Client: The target is dTMP kinase from Bacillus: MIICSIEAIDGAGKTTVFERLKEDRDINGGSLHIEYARFPTNDFYQKYKRLNKPSGDVFLNLHNDDKRSLVESARSRGVDLLICDRGDVTQTVYNGQCSKDTMYSDLVIFLKTSVETAMKRIAYRGREDIYGFETEDKLKHIANGYLKVLNQSDYRGRYIEVITDNKTPTEVYKEVKGYVISFLSRKYAIIGKEWWGNSF

The starting minibinder is: MSAAERNREALERMLRDVERAVAEGGDKDELRRIAREAKRRLPGDPELVEKHRALMFGLDFGRLPDSFEERAREVLAFVRKELRRL

The predicted pose of the binder on its target:
């Protein structure tokens, strides 16, 4: 199973890209079994509420269990490609760690959005979907956190930046779709070369 | 039934289904359906599953000339090669 996560700061347009991938007939109309996940899941939020909003190690364990359960279930059902709205990178940025046994993205698509653009998009929505105060300094800190995690040896060469500034949602989506297909092509070119030579 | 026996049975069914599609003038969508259904019957052999995924990727994204006959030949070659290994 290949795991592809879409990672971004708030206000980057990640949800729009994710939903368009789910509806794309070119990606979903074939023989590959593709599933889609958002983290945290509804099951996470139900457990979080039932346990009276735990903190510390219990909170981290809820995140770990949420991801591990979903990833293991998808693998056991024979899913070929799992496309995730956030994942192991976001958990590492916000919560300090995500073990490879919990979740490890094979491809990370990082939607790179300037803090200025993200702030404008958040203000236009008229919503506060981020916990706590949304400030330029908080968004800068989080954005730097993503870059720090992605530059670790485990993620080097496995993430792709898609700049969202001055692009339409359709342009960003087409780039993301192209990168997902290109990643699958490179992965299966080695296997296909073994079976069918250079024509695969 | 053992994993090897289940793999053989799944591949033999896939072989018959592709041969029927060729004989009856099937299309590329039928090859995709056959490959998807055959994969559901494969036991947890990681190497065979990955080879099957590579085949399915080829069917889905048109890496080869976009003819049913050429794709059907590739699928048959895959299945026959794997059956000889079991």
């Amino acid at each position: 199973m290949i795991i592809c996560s879409i990672e971004a700061i708030d206000g980057a347009g990640k949800t729009t890209v994710f939903e368009r991938l789910k509806e794309d007939r070119d990606i979903n109309g074939g023989s590959l079994h593709i599933e889609y996940a958002r983290f945290p899941t509804n099951d996470f939020y139900q457990k979080y509420k039932r346990l009276n909003k735990p903190s510390g190690d219990v909170f981290l364990n809820l995140h770990n269990d949420d991801k591990r359960s979903l990833v293991e279930s998808a693998r056991s059902r024979g899913v070929d490609l799992l496309i995730c709205d956030r994942g192991d990178v976001t958990q590492t940025v916000y919560n300090g760690q995500c073990s490879k046994d919990t979740m490890y993205s094979d491809l990370v698509i990082f939607l790179k959005t300037s803090v200025e653009t993200a702030m404008k998009r958040i203000a236009y929505r008229g919503r506060e979907d981020i916990y706590g105060f949304e400030t330029e300094d908080k968004l800068k800190h989080i954005a730097n956190g993503y870059l720090k995690v992605l530059n670790q040896s485990d993620y080097r060469g496995r993430y792709i930046e898609v700049i969202t500034d001055n692009k339409t949602p359709t342009e960003v989506y087409k780039e993301v779709k192209g990168y997902v297909i290109s990643f699958l092509s490179r992965k299966y070119a080695i296997i296909g070369k073994e079976w069918w030579g250079n024509s695969f | 039934m053992s994993a090897a026996e289940r793999n053989r049975e799944a591949l033999e069914r896939m072989l018959r289904d592709v041969e029927r599609a060729v004989a009856e003038g099937g299309d590329k969508d039928e090859l995709r359906r056959i490959a998807r259904e055959a994969k559901r019957r494969l036991p947890g052999d990681p190497e065979l599953v990955e080879k099957h995924r590579a085949l399915m990727f080829g069917l889905d994204f048109g890496r080869l000339p976009d003819s049913f006959e050429e794709r059907a030949r590739e699928v048959l070659a895959f299945v026959r090669k794997e059956l000889r290994r079991l």

Consultant: Every structure and binding effect here is computed; none of these binders has been made or tested.

Client: The first step pairs A54K with G58D. Binder Ala54 rests against target Tyr188 and Ile191, while Gly58 grazes target Phe200. True or false: the pair strengthens predicted binding.

Consultant: False; predicted binding gets far weaker, and the starting design remains our reference. No reliable complex emerges. Larger, charged side chains probably fit this hydrophobic surface badly, though either mutation could be responsible.

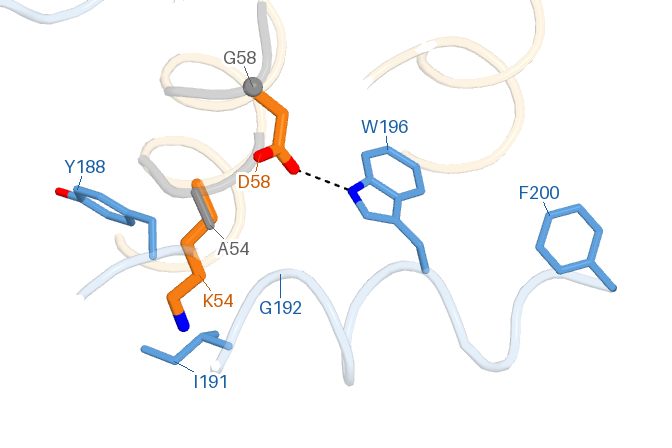
A54K and G58D near target Tyr188, Ile191 and Phe200, with old side chains gray, new ones orange and target residues blue. These views use one predicted model apiece and draw its polar contacts as dashes; the discussion ignores those that don't recur across predictions.

Client: Assess whether G58A alone, at that glycine beside target Phe200, damages predicted binding.

Consultant: It doesn't; predicted binding improves, making this the reference. Ala58 meets target Trp196, which binder Phe78 stops touching. The added methyl group may fill a small gap, and alanine generally stabilizes a helix better than glycine.

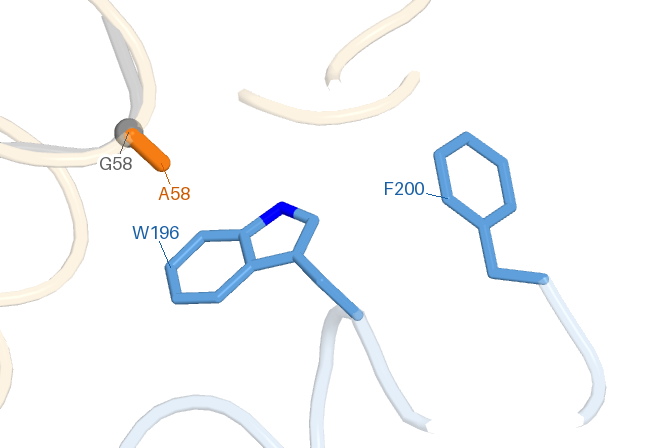
G58A with target Trp196 and Phe200.

Client: Binder Ala23 has no steady target contact, and Arg32 lies against target Gly30 and Ser31. Does the A23R, R32K variant enhance predicted binding?

Consultant: Yes, it is predicted to, and both mutations carry forward. Arg23 makes no lasting contact either, and Lys32 keeps only target Ser31. The contacts don't explain the gain.

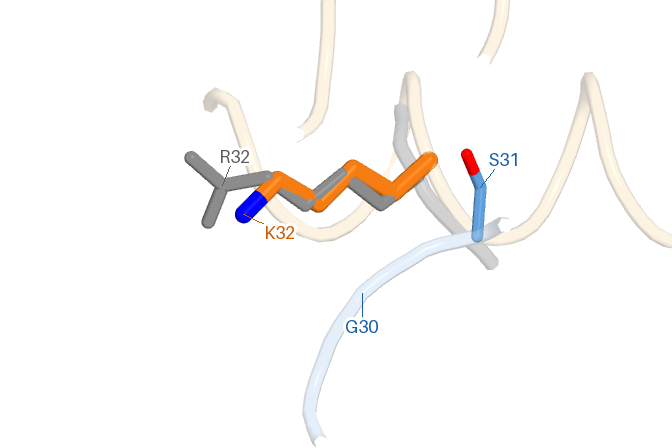
R32K with target Gly30 and Ser31.

Client: Next come R36K, K39F, L55P and F78Q. Binder Arg36 and Lys39 hydrogen-bond to the backbone of target Gly30 and Gly78 respectively, and Lys39 forms a salt bridge with target Asp80. Binder Leu55 has no steady partner; Phe78 touches target Trp195. True or false: these strengthen predicted binding.

Consultant: False; computed binding is much weaker, with no dependable placement, so the reference stands. Phenylalanine cannot form that salt bridge, and proline may disrupt the binder's third helix, but the effects can't be separated.

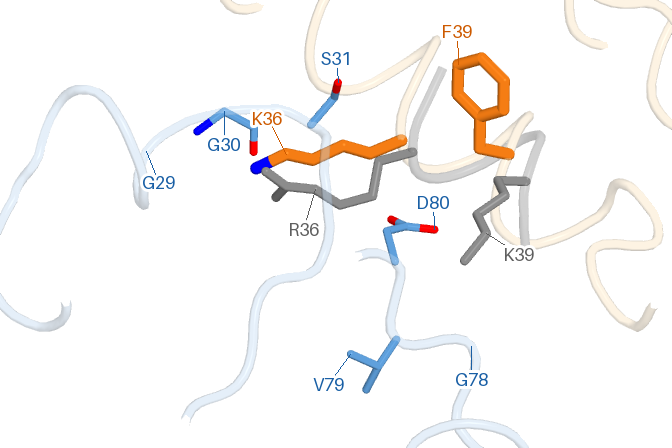
K39F and R36K, overlaid on the earlier pose, near target Gly30, Gly78 and Asp80.

Client: Binder Glu50 brushes target Lys187, Tyr188 and Ile191, Leu55 and Arg63 have no steady contacts, and Lys81 forms a salt bridge with target Glu194. Assess whether combining E50S, L55F, R63P and K81R damages predicted binding.

Consultant: It does; predicted binding suffers severely, and we keep the reference. The binder finds no convincing position, leaving the cause unclear. A bulkier residue at 55 or a stiffened loop at 63 could contribute.

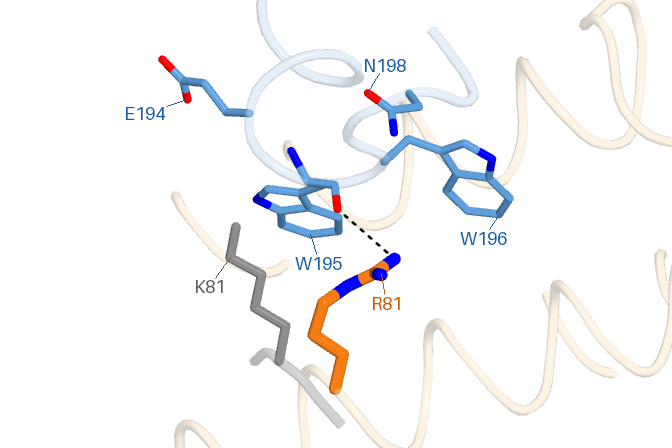
K81R near target Glu194 and Trp195.

Client: Now K32R, E50I, D60N and E74D. Binder Lys32 touches target Ser31, while Glu50 and Glu74 make only glancing contacts. Binder Asp60 hydrogen-bonds to target Ser31 and the backbone of Ser31 and Leu32. Does this variant enhance predicted binding?

Consultant: No, it sharply reduces predicted binding and is dropped. There is no trustworthy complex to inspect. Asparagine replaces an acceptor oxygen with a donor group, which might upset Asp60's hydrogen bonds, but that mutation isn't isolated.

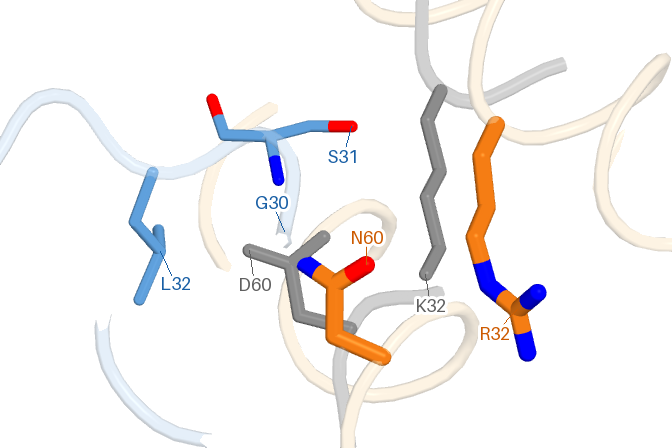
D60N and K32R with target Gly30, Ser31 and Leu32.

Client: Take P43I, K51I, A77R and E82Q. Binder Pro43 and Ala77 lack steady contacts, Lys51 lies along target Ile191 and Trp195, and Glu82 is near target Glu194. True or false: they strengthen predicted binding.

Consultant: True, predicted binding improves, and all four enter the reference. Binder Ile51 keeps the same partners, and Gln82 settles against target Trp195. Binder Arg77 skims target Trp196 and Ser199; Ile43 has no steady contact. A better hydrophobic match at 51 and less charge repulsion at 82 are plausible reasons, though neither can claim the credit.

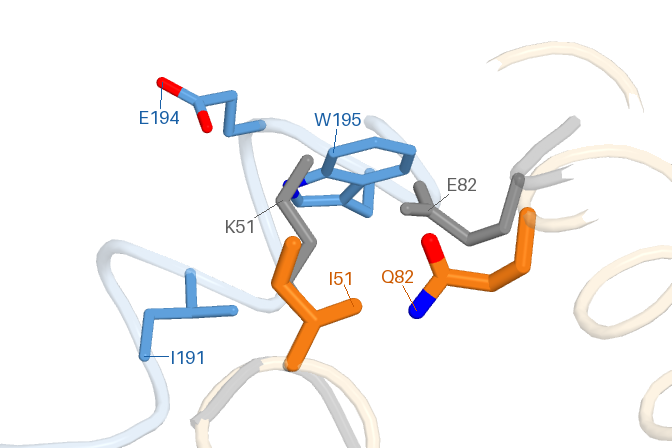
K51I and E82Q with target Ile191, Glu194 and Trp195.

Client: Binder Phe57 nestles against target Leu184, Ser185 and Tyr188. Assess whether F57Y damages predicted binding.

Consultant: It doesn't; predicted binding is stable, and the reference keeps phenylalanine. Tyr57 retains those neighbors and adds a hydrogen bond to target Ser185. That bond may only repay the cost of taking the hydroxyl out of water.

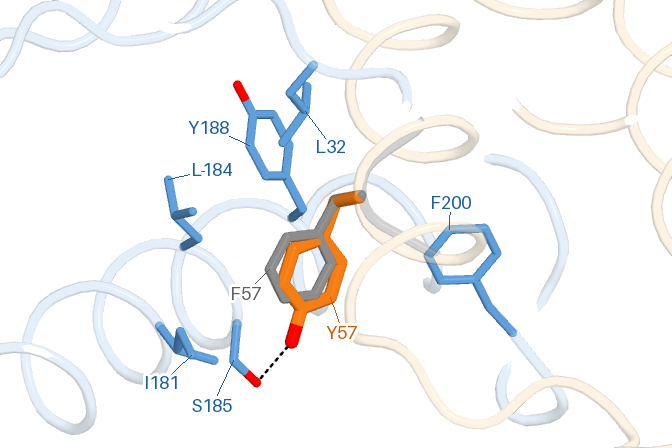
F57Y with target Leu184, Ser185 and Tyr188.

Client: Binder Ala54 now touches target Tyr188, Ile191 and Trp196. Does the A54E variant enhance predicted binding?

Consultant: No, it reduces predicted binding, so alanine stays. Glu54 keeps only target Ile191, and the binder shifts, pulling its Arg53 off target Tyr188. This spot seems to want something small and uncharged, which also fits the earlier variant containing A54K.

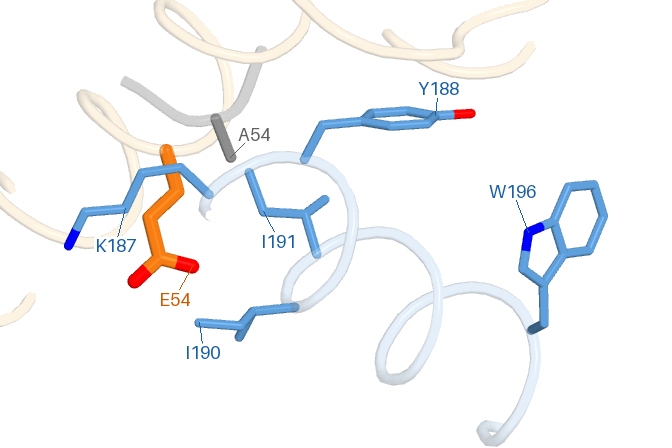
A54E with target Tyr188, Ile191 and Trp196.

Client: Binder Leu55 currently leans on target Trp196. True or false: L55H strengthens predicted binding.

Consultant: False; computed binding is essentially unchanged, and leucine is retained. His55 also sits against that tryptophan. The contact comes and goes between designs, suggesting a peripheral position where either side chain serves.

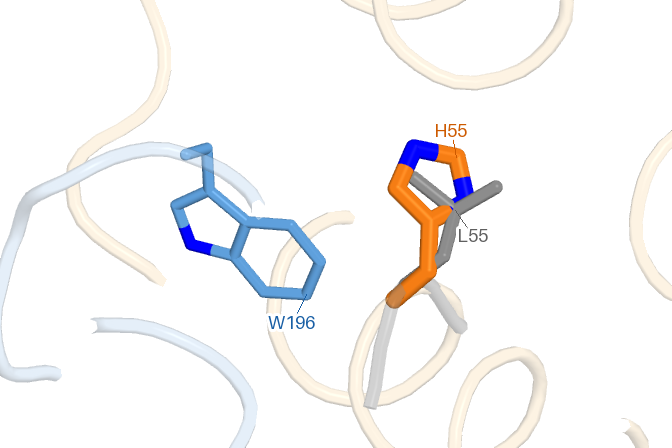
L55H with target Trp196.

Client: Binder Phe57 still meets target Leu184, Ser185 and Tyr188, while Arg63 just reaches target Ser199. Assess whether F57D with R63W damages predicted binding.

Consultant: It does; predicted binding suffers badly, no credible pose remains, and the reference holds. Replacing a ring with a short acid in a largely hydrophobic site is the likelier cause, given that tyrosine is tolerated there, but R63W may contribute.

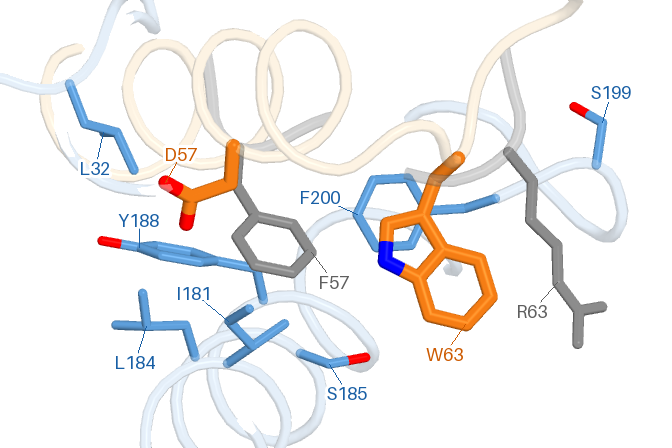
F57D and R63W, overlaid on the earlier pose, near target Leu184, Tyr188 and Ser199.

Client: Binder Met56 touches target Ser31 and Leu32, and its backbone hydrogen-bonds to Ser31. Does the M56S variant enhance predicted binding?

Consultant: Yes, it enhances predicted binding and becomes the reference. Ser56 hydrogen-bonds to both the backbone and side chain of target Ser31. Binder Lys32 and Lys39 also gain hydrogen bonds to that residue, while some others go, including Lys39's to target Gly78. A small polar side chain probably lets this target loop nestle closer.

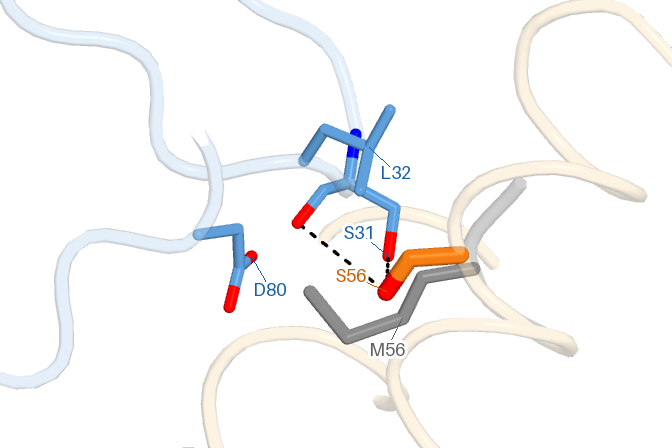
M56S with target Ser31, Leu32 and Asp80.

Client: Consider R53F, L64G, E74S and F78W. Binder Arg53 forms a salt bridge with target Asp80, hydrogen-bonds to the Val79 backbone and touches Tyr188. Binder Leu64 and Glu74 skim the target, and Phe78 contacts target Trp195 and Trp196. True or false: these strengthen predicted binding.

Consultant: False; expected binding gets far weaker, and none is kept. The complex is too uncertain to read. Losing Arg53's polar interactions is one suspect, and crowding by a larger ring at 78 is another.

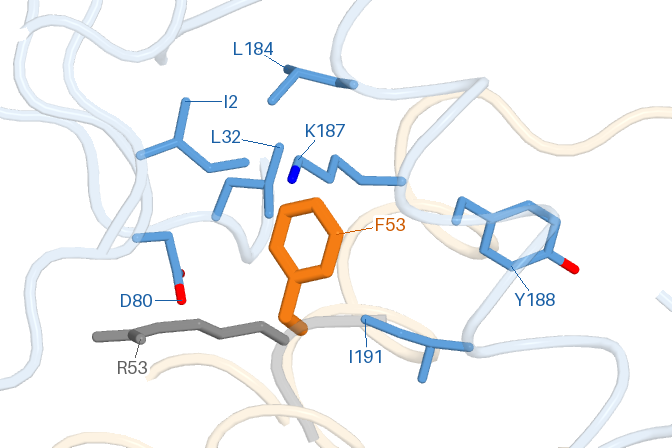
R53F with target Asp80, Lys187 and Tyr188.

Client: Next are I51K, S56M, A58G and R63H. Binder Ile51 touches target Ile191 and Trp195, Ser56 hydrogen-bonds to target Ser31, Ala58 meets target Phe200, and Arg63 grazes it. Assess whether the set damages predicted binding.

Consultant: It does; predicted binding suffers heavily, so the reference is unchanged. Binder Lys51 loses target Ile191, Met56 bonds to target Ser31 only through its own backbone, Gly58 merely brushes target Trp196, and His63 has no steady partner. The reversions at 56 and 58 each undo an individually favorable mutation, which probably explains part of the drop.

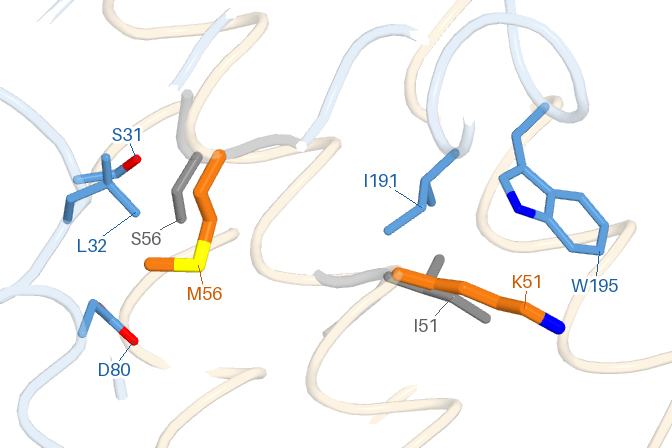
S56M and I51K with target Ser31, Ile191 and Trp195.

Client: Binder Arg53 pairs with target Asp80, while Arg85 pairs with target Glu194 and lies against Trp195. Does the R53E, R85K variant enhance predicted binding?

Consultant: No, it greatly reduces predicted binding and is set aside. Glu53 hydrogen-bonds to target Tyr188 but puts a negative charge beside Asp80. Binder Lys85 loses the salt bridge and hardly reaches target Trp195. Both probably cost something, in unknown shares.

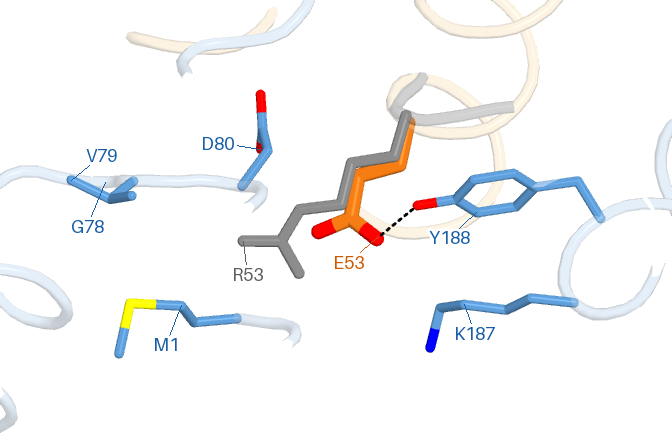
R53E with target Val79, Asp80 and Tyr188.

Client: Binder Lys39 forms a salt bridge with target Asp80 and hydrogen-bonds to the Ser31 backbone; binder Arg77 brushes target Trp196. True or false: K39P with R77Y strengthens predicted binding.

Consultant: False; predicted binding gets much weaker, without a reliable pose, and the reference stays. Proline can make neither of lysine's interactions and may kink the binder's second helix, although R77Y can't be cleared.

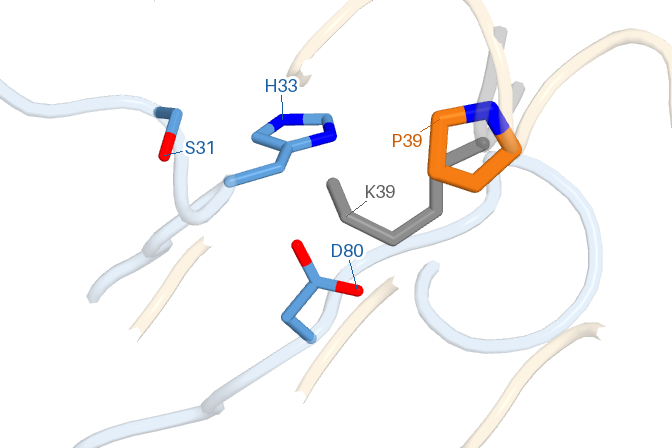
K39P with target Ser31, His33 and Asp80.

Client: Which design comes out best overall?

Consultant: The reference from the M56S step, which also carries A23R, R32K, P43I, K51I, G58A, A77R and E82Q. It is predicted to bind far better than the start, with a confidently modelled interface.

Its sequence is: MSAAERNREALERMLRDVERAVREGGDKDELKRIAREAKRRLIGDPELVEIHRALSFALDFGRLPDSFEERAREVLRFVRKQLRRL

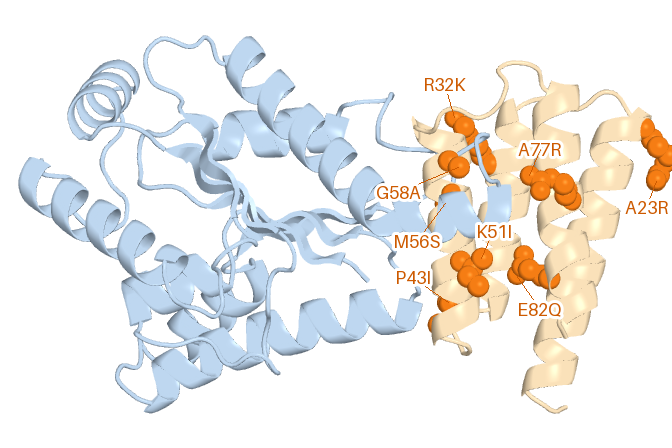
The final complex, with the target pale blue, the binder pale orange and side chains that differ from the start as orange spheres.

Client: So what does this target want from a binder?

Consultant: The predictions favor a helix bridging two surfaces. Against the hydrophobic one, from target Ile181 to Phe200, they favor binder alanines at 54 and 58 and an aromatic ring at 57, supported by Ile51 and Phe78. On the polar one, they favor Ser56 and Asp60 hydrogen-bonding to the target's Ser31 loop.

Around these, the best design places binder Lys39 and Arg53 by target Asp80, and Arg85 by target Glu194. Support for those charges, and for Ile51, Asp60 and Phe78, comes only from modelled contacts and combined mutations.

The predictions argue against a large, charged residue at binder position 54 and, less directly, against acids at 53, 57 or 58 and prolines within the contacting helices. An extra hydrogen bond alone, as with tyrosine at 57, need not improve predicted binding.